Editing a minibinder against a DNA repair methyltransferase

The starting design is an 82-residue minibinder that rests two helices against methylated-DNA--protein-cysteine methyltransferase from Gracilibacillus.

Target sequence: MYYTEYESPLGILTLISQENYLIRMEFGSFEDKHQKINKWLSKNMLPLELKKDQVPFQDILEQLNEYFYQKRRTFTIPYKFYGTSFQQKVWEALATQVPYGTTCSYQEIAHIVGSPKAVRAVGGANNQNPISIIVPCHRIIGKSGKLVGYGGGIDKKEFLLRLEKKH

Starting binder sequence: QKSEEEVAIDLAELHLEMAVKMLLKEYKKHGMSKKELLRAFRRFVRHIAKNVDDPAARKAVRELAKEYEKILLKRADLFDNQ

Co-folded model of the target and the binder:
Amino acid sequence: MYYTEYESPLGILTLISQENYLIRMEFGSFEDKHQKINKWLSKNMLPLELKKDQVPFQDILEQLNEYFYQKRRTFTIPYKFYGTSFQQKVWEALATQVPYGTTCSYQEIAHIVGSPKAVRAVGGANNQNPISIIVPCHRIIGKSGKLVGYGGGIDKKEFLLRLEKKH
Amino acid sequence: QKSEEEVAIDLAELHLEMAVKMLLKEYKKHGMSKKELLRAFRRFVRHIAKNVDDPAARKAVRELAKEYEKILLKRADLFDNQ
């Protein structure tokens, strides 16, 4: 398995790949996130040995740059989810049913995944998002106008929503 | 309807605002020197400008970045004087 870092407008992103699939992308340096990453790998029965190599990430690094500079609206790289069945449903719904430049509520996602009463559980799954940006948890906003959410902090969420707005 | 130059400037401003916020947080948190702060900000400016295709828009973006550099330094000074 490989990792790399990307210097984004929102800070360093750490990316992890397995067999040409992106499996994790999160804000923070590898050094700062190393213990959290190891805990997550162990929890998912994945190898703890990671080699630093940018080559497996060339496509996603190019797509991230295009995205941050409004030259791309969708990602086409292969990715793979590790998580509970419910979590994977939520992440897949976000990635495929909430397009660039739109937003949705937690209740709308709960309805899409077939569990319309599971709004709190959708919020929990959203907070455990393993692949930031590609799984667009920043596009979920509260129906009451609540912009408070976790996904790397409110400043990052506001940036991403503004990046995607009116383009 | 916005022109390509206006879109590039709006995008650059979004990036510059975020760079200032993030760098000030690091400055307040880690005891970063002002020299290190400026170096990091100017690295962000280079990345922003590199991604502007039109030369006139790129020049306008670099001029905008000088105003945000002044804001960054002024806010860092205000923190230092607390």

All structures here are computed, and each effect on binding is a prediction model's judgment of the interface, not a measurement.

The binder's first helix provides most of the contact. Its Leu11, Leu14, His15, Met18 and Met22 form a stripe across a largely hydrophobic target surface that includes Pro9, Leu10, Phe68, Tyr69, Phe159 and Leu163. Alongside, binder Glu17 and Lys25 form salt bridges with target Arg162 and Asp155. From the second helix and the loop after it, binder Arg43, Asn51 and Asp53 make polar contacts with target Glu7, Asn65 and Lys71.

Problem: What happens when the first helix takes two edits, leucine 14 to isoleucine and methionine 22 to lysine?

Solution: Predicted binding is reduced. Binder Leu14 lies against target Phe159, Arg162 and Leu163, and isoleucine loses the last of these. Binder Met22 covers target Leu10, which lysine only grazes, and the bridge from binder Lys25 to target Asp155 also goes. Thinner hydrophobic packing at either site could be responsible.

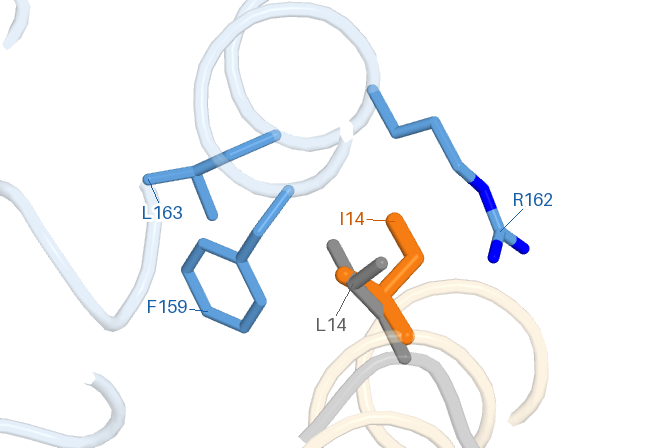
Leucine 14 to isoleucine, with the old side chain gray, the new one orange, and target Phe159, Arg162 and Leu163 blue. Throughout, dashed lines are the polar contacts of just the one model drawn; the text goes by what most predictions agree on, which may be fewer bonds.

Problem: How does the design fare with histidine 15 to tyrosine and lysine 25 to asparagine?

Solution: The calculation strongly disfavors this candidate. Tyrosine keeps histidine's hydrogen bond to the backbone of target Phe68, but trades packing against target Tyr69 and Phe159 for Leu10. The short, neutral asparagine gives up the salt bridge to target Asp155, which binder Met18 also stops touching. Either edit may contribute, and the start remains the running best.

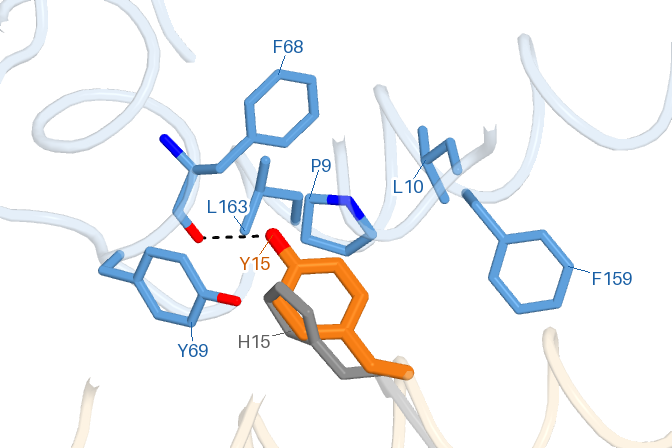
Histidine 15 to tyrosine among target Pro9, Leu10, Phe68, Tyr69, Phe159 and Leu163.

Problem: What about histidine 47 to arginine in the second helix, with valine 52 to threonine in the following loop?

Solution: The pair is predicted to boost binding and enters the running best. Binder His47 only brushes target Tyr69, whereas the longer arginine settles against target Glu7, whose negative charge plausibly suits it. Binder position 52 has no lasting target contact before or after, though its share in the gain cannot be separated out.

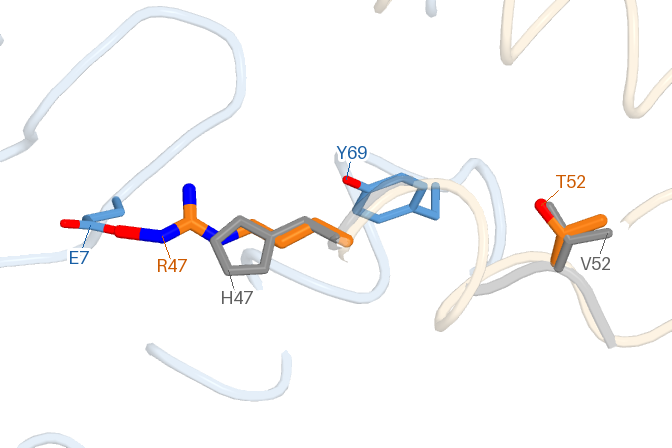
Histidine 47 to arginine and valine 52 to threonine, with target Glu7 and Tyr69.

Problem: What follows from glutamate 5 to arginine and histidine 30 to tyrosine?

Solution: Predicted binding is essentially unchanged, and neither edit is kept. Binder position 5, early in the first helix, and position 30, in a loop, make no stable contact with the target in either form. A new contact between binder Val7 and target His167 brings no evident benefit.

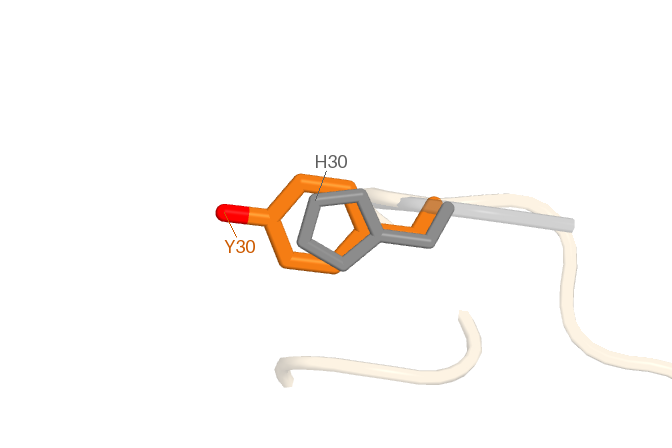
Histidine 30 to tyrosine, with no target residue near enough to draw.

Problem: How do glutamate 17 to tyrosine and isoleucine 48 to histidine affect the interface?

Solution: They are predicted to diminish binding. In the second helix, binder His48 leans on target Tyr69, which isoleucine hardly reaches. Binder Tyr17, however, loses the salt bridge to target Arg162 and finds nothing in its place. The lost charge pair may outweigh the added packing.

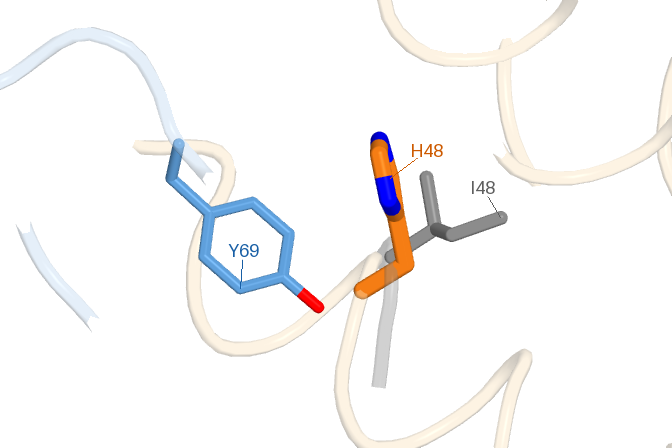
Isoleucine 48 to histidine beside target Tyr69.

Problem: What is the effect of aspartate 10 to serine and lysine 25 to arginine, both in the first helix?

Solution: The calculation has no real preference, so the running best stands. Serine gives up only a glancing contact with target His167. Arginine keeps lysine's positive charge and its salt bridge to target Asp155, which probably explains why so little changes.

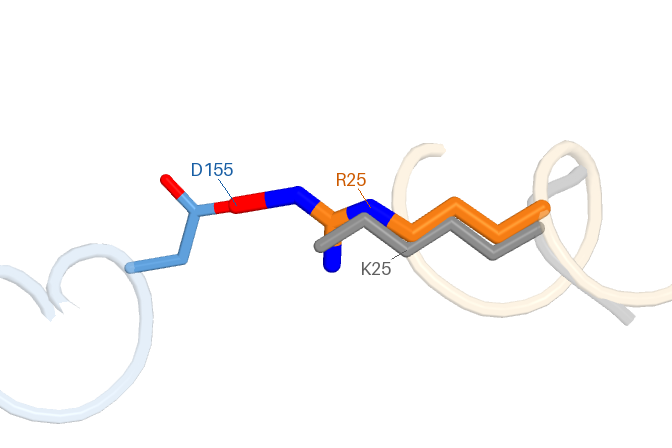
Lysine 25 to arginine beside target Asp155.

Problem: What if the edits are aspartate 10 to threonine and glutamate 17 to glutamine?

Solution: This candidate is disfavored by the calculation. Glutamine has glutamate's size without its charge, and the bridge to target Arg162 fades to a faint touch. Threonine loses the marginal contact with target His167, while binder Lys21 gains one with target Asp155. Since the previous candidate tolerates losing binder Asp10, the missing bridge is the likelier cause.

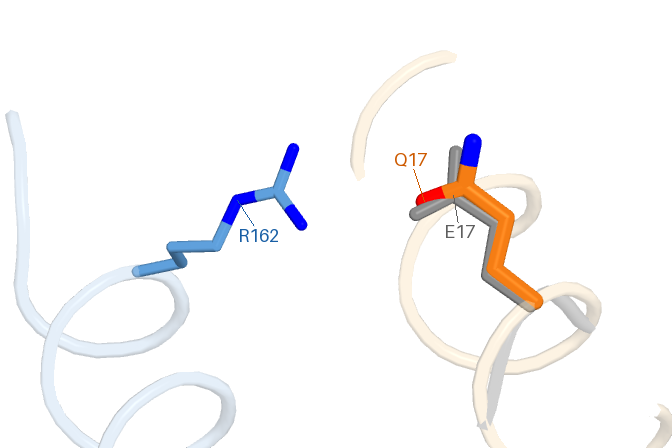
Glutamate 17 to glutamine beside target Arg162.

Problem: How does the first helix respond to alanine 12 to glycine and methionine 22 to valine?

Solution: Predicted binding is improved, and both edits are carried forward. Binder Met22 by now touches target Pro9 and Leu10, and valine retains only Leu10. Binder position 12 stays off the target. Elsewhere, binder Val7 meets target His167, binder Lys21 meets target Asp155, and binder Lys29 forms a salt bridge with target Asp32. The smaller residues may let the helix settle better along its length, but neither can be credited alone.

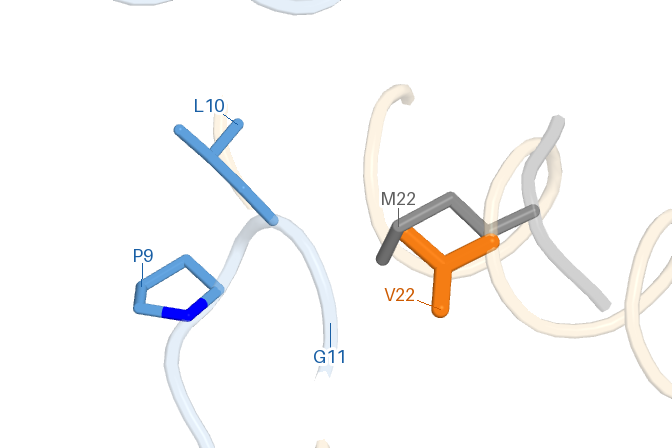
Methionine 22 to valine near target Pro9, Leu10 and Gly11.

Problem: What comes of glutamate 17 to methionine together with arginine 47 to methionine?

Solution: The edits are predicted to diminish binding. Binder Met17 cannot form the salt bridge to target Arg162. Binder Arg47 now donates a hydrogen bond to the backbone of target Glu7, whereas methionine merely skims target Asn65 and Tyr69. Once again, a setback accompanies the loss of binder Glu17, suggesting that its charge matters.

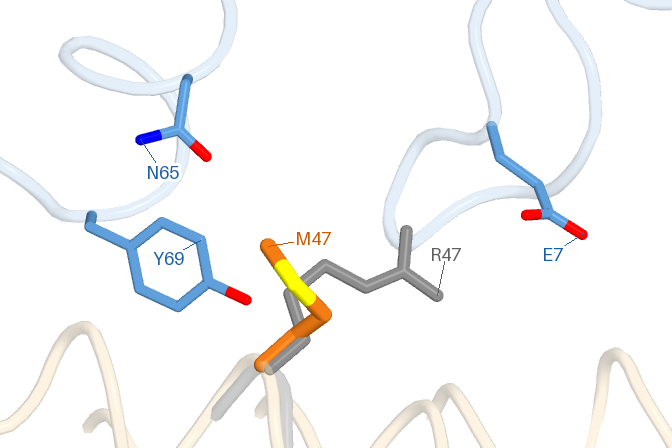
Arginine 47 to methionine with target Glu7, Asn65 and Tyr69.

Problem: Where do methionine 18 to valine and lysine 21 to tyrosine leave the design?

Solution: Predicted binding is sharply reduced. Binder Met18 spans target Leu10, Asp155 and Phe159, while the shorter valine keeps Phe159 and otherwise shifts to Pro9 and Ile154. Tyrosine lies along target Gly153, Ile154 and Asp155 but cannot replace lysine's salt bridge to that aspartate. Binder Lys29 also loses its bridge to target Asp32, so altered packing and lost charge pairs may both count.

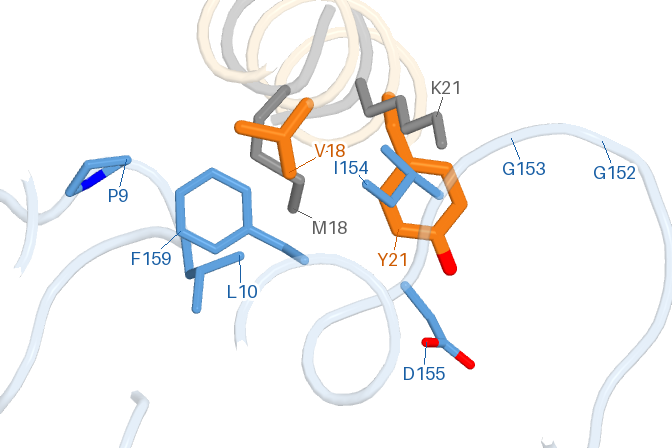
Methionine 18 to valine and lysine 21 to tyrosine, with target residues including Pro9, Leu10, Ile154, Asp155 and Phe159.

Problem: What do valine 7 to leucine and aspartate 53 to glutamate do?

Solution: They leave predicted binding about level and are not adopted. Each lengthens a side chain while preserving its chemistry: leucine still rests on target His167, and glutamate still pairs with target Lys71. Binder Lys21 loses its bridge to target Asp155 at no apparent net cost.

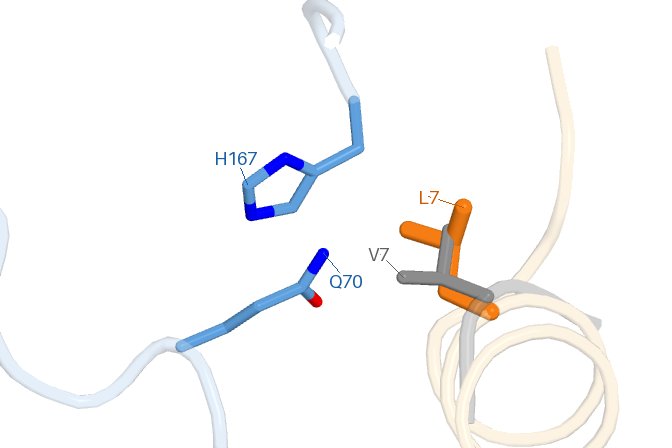
Valine 7 to leucine near target Gln70 and His167.

Problem: How about valine 7 to threonine with phenylalanine 44 to tyrosine?

Solution: Predicted binding is again much the same, and the running best stays. Threonine, shaped like valine, maintains the contact with target His167. In the second helix, tyrosine lies against target Pro9 just as phenylalanine does, and binder Arg47 adds packing with target Glu7. Both edited sites seem to have room for a hydroxyl group.

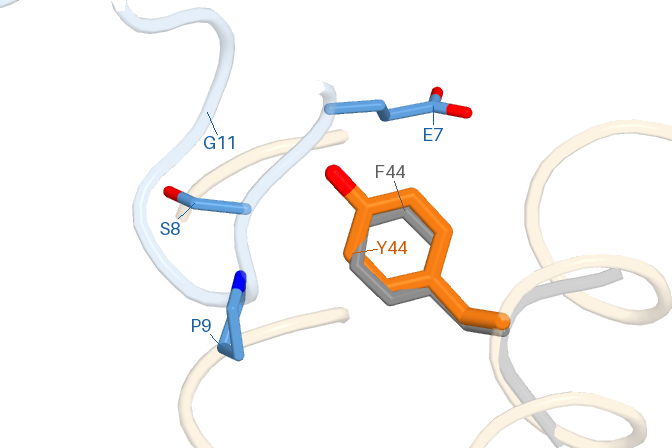
Phenylalanine 44 to tyrosine near target Glu7, Ser8, Pro9 and Gly11.

Problem: What results from leucine 11 to aspartate and isoleucine 48 to asparagine?

Solution: This pair is heavily disfavored by the calculation. Binder Leu11 covers target Tyr69 and Gln70, while aspartate hydrogen bonds to Gln70 and leaves Tyr69. Binder Asn48, like isoleucine, scarcely meets that ring. Although binder Arg47 moves onto it, binder Val7, His15 and Phe44 lose packing with target His167, Phe68 and Pro9, respectively. Placing a charge in the hydrophobic stripe is a plausible cause.

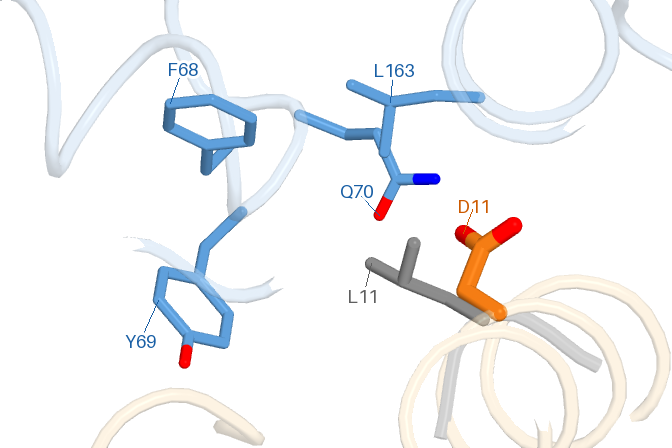
Leucine 11 to aspartate among target Phe68, Tyr69, Gln70 and Leu163.

Problem: How does a candidate with histidine 15 to isoleucine and arginine 43 to histidine compare?

Solution: Its predicted binding is reduced. Isoleucine retains target Pro9, Tyr69 and Phe159 but loses both the packing and the backbone hydrogen bond at Phe68. Binder His43 offers target Glu7 a hydrogen bond in place of a salt bridge, and binder Lys21 leaves target Asp155. New hydrogen bonds from binder Arg47 to target Tyr6 and Asn65 apparently do not compensate.

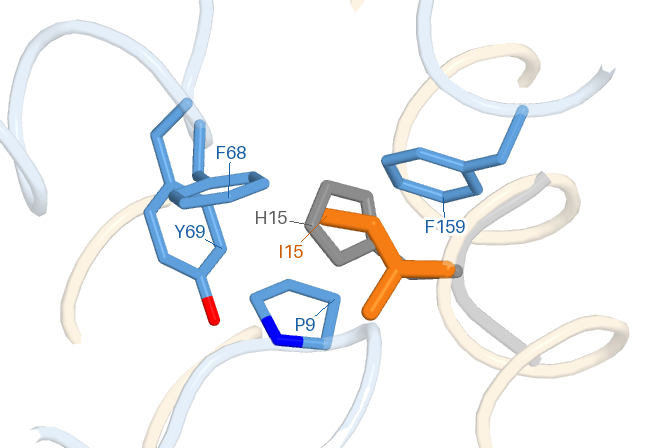
Histidine 15 to isoleucine among target Pro9, Phe68, Tyr69 and Phe159.

Problem: What happens with valine 7 to tyrosine and lysine 21 to aspartate?

Solution: The calculation disfavors the combination. Tyrosine preserves the contact with target His167. Aspartate reverses the charge facing target Asp155, losing the salt bridge and touching target Gly153 instead. An earlier candidate loses this bridge without penalty, so repulsion between the acids, or tyrosine's bulk, may be the added cost.

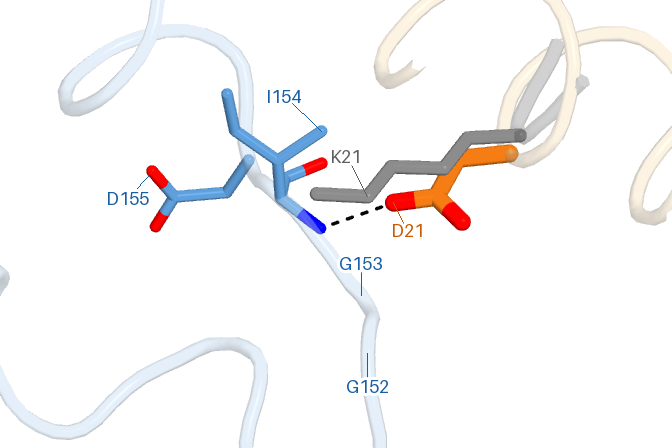
Lysine 21 to aspartate near target Gly152, Gly153, Ile154 and Asp155.

Problem: How does the second helix take phenylalanine 44 to arginine and arginine 47 to methionine?

Solution: Predicted binding holds roughly steady, and the edits are set aside. Methionine drops the hydrogen bond to the backbone of target Glu7. Binder Arg44, though, stays against target Pro9 and hydrogen bonds to the target backbone at Ser8 and Pro9. One arginine may be standing in for the other along this stretch.

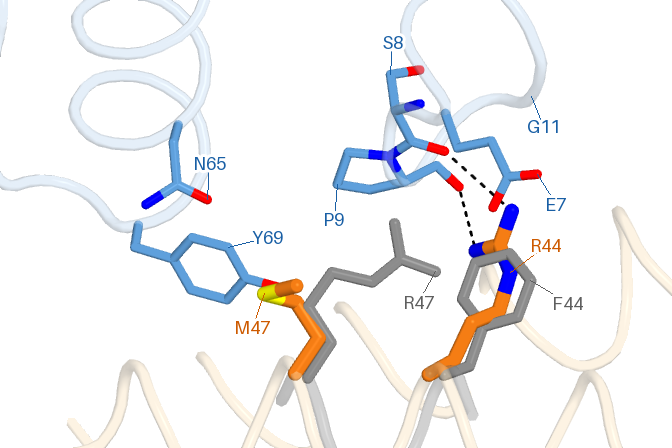
Phenylalanine 44 to arginine and arginine 47 to methionine, with target residues including Glu7, Ser8, Pro9 and Tyr69.

Problem: What is the outcome of leucine 11 to tyrosine and asparagine 51 to tyrosine?

Solution: Together they are predicted to diminish binding. Binder Tyr11 leaves target Tyr69 and reaches toward Leu163, hydrogen bonding to target His167 and the backbone of Lys165. Binder Tyr51 rests on target Tyr69 and Lys71 but forfeits the hydrogen bond to Asn65. Despite some new contacts from the second helix, binder His15, Lys21 and Phe44 lose packing with target Phe68, Asp155 and Pro9, hinting that the larger rings unsettle the fit.

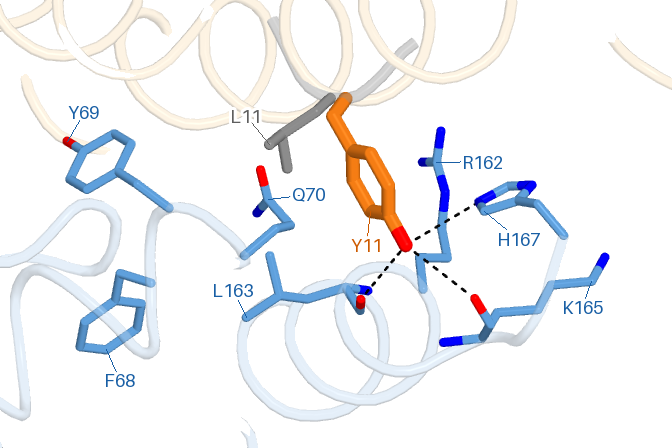
Leucine 11 to tyrosine with target residues including Tyr69, Gln70, Leu163, Lys165 and His167.

Problem: What does histidine 15 to tyrosine do when paired with arginine 43 to lysine?

Solution: Predicted binding is greatly reduced. Lysine preserves the bridge to target Glu7, and tyrosine keeps histidine's contacts while adding target Leu163, so the edited residues' own contacts do not explain the drop. Nearby, binder Leu11 shifts from target Tyr69 to His167, and binder Lys21 loses packing with target Asp155. Both candidates with binder Tyr15 fare very poorly, which suggests the ring is too large for this site.

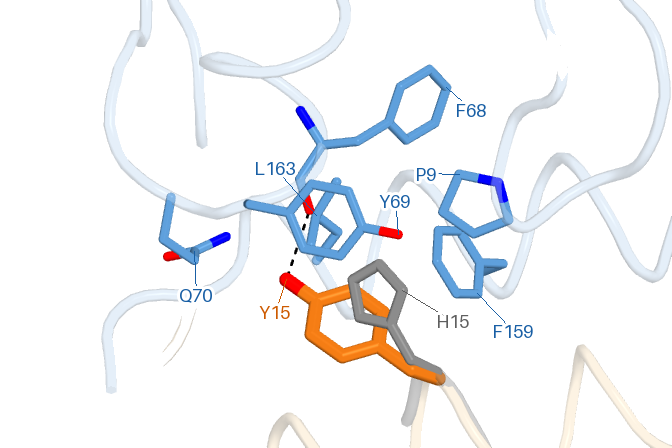
Histidine 15 to tyrosine among target Pro9, Phe68, Tyr69, Gln70, Phe159 and Leu163.

The overall best design carries alanine 12 to glycine, methionine 22 to valine, histidine 47 to arginine and valine 52 to threonine. The calculation favors it over the start and models its interface with confidence.

Final binder sequence: QKSEEEVAIDLGELHLEMAVKVLLKEYKKHGMSKKELLRAFRRFVRRIAKNTDDPAARKAVRELAKEYEKILLKRADLFDNQ

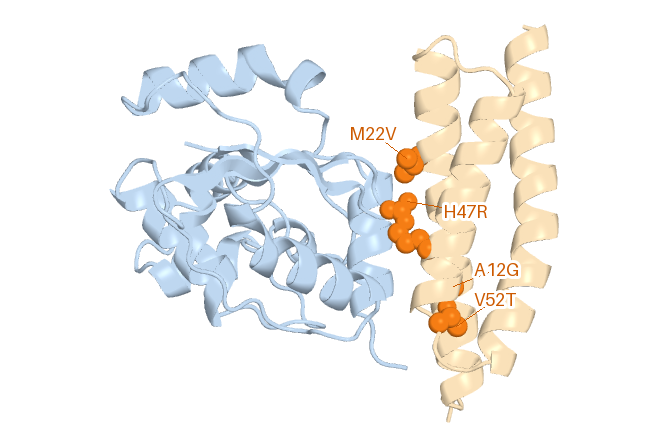
The final complex, with the target pale blue, the binder pale orange, and side chains that differ from the start as orange spheres.

Because the edits come in pairs, the preferences of single positions are inferences. Above all, the predictions favor a helix with a closely fitted, mostly nonpolar face. Binder Leu11 covers target Tyr69, binder Leu14 and Met18 share target Phe159, and a compact binder Val22 suffices for target Leu10. In the middle, binder His15 combines a modest ring with a hydrogen bond to the backbone of target Phe68.

Around this core, the predictions favor complementary charges, most consistently an acid at binder position 17 facing target Arg162. Binder Lys21, Lys29, Arg43 and Asp53 pair with target Asp155, Asp32, Glu7 and Lys71, and an arginine at binder position 47 or 44 can engage the target backbone between Glu7 and Pro9. Binder Asn51 adds a hydrogen bond to target Asn65. Binder Lys25 is a less certain asset, since it ends up near the like charge of target Lys156.

Binder positions 5, 7, 10, 30 and 44 accept some variation. The calculation disfavors candidates that put a charge at binder position 11 or 22, tyrosine at 11 or 15, or a beta-branched residue at 14, 15 or 18, as well as those that neutralize position 17 or reverse the charge at 21.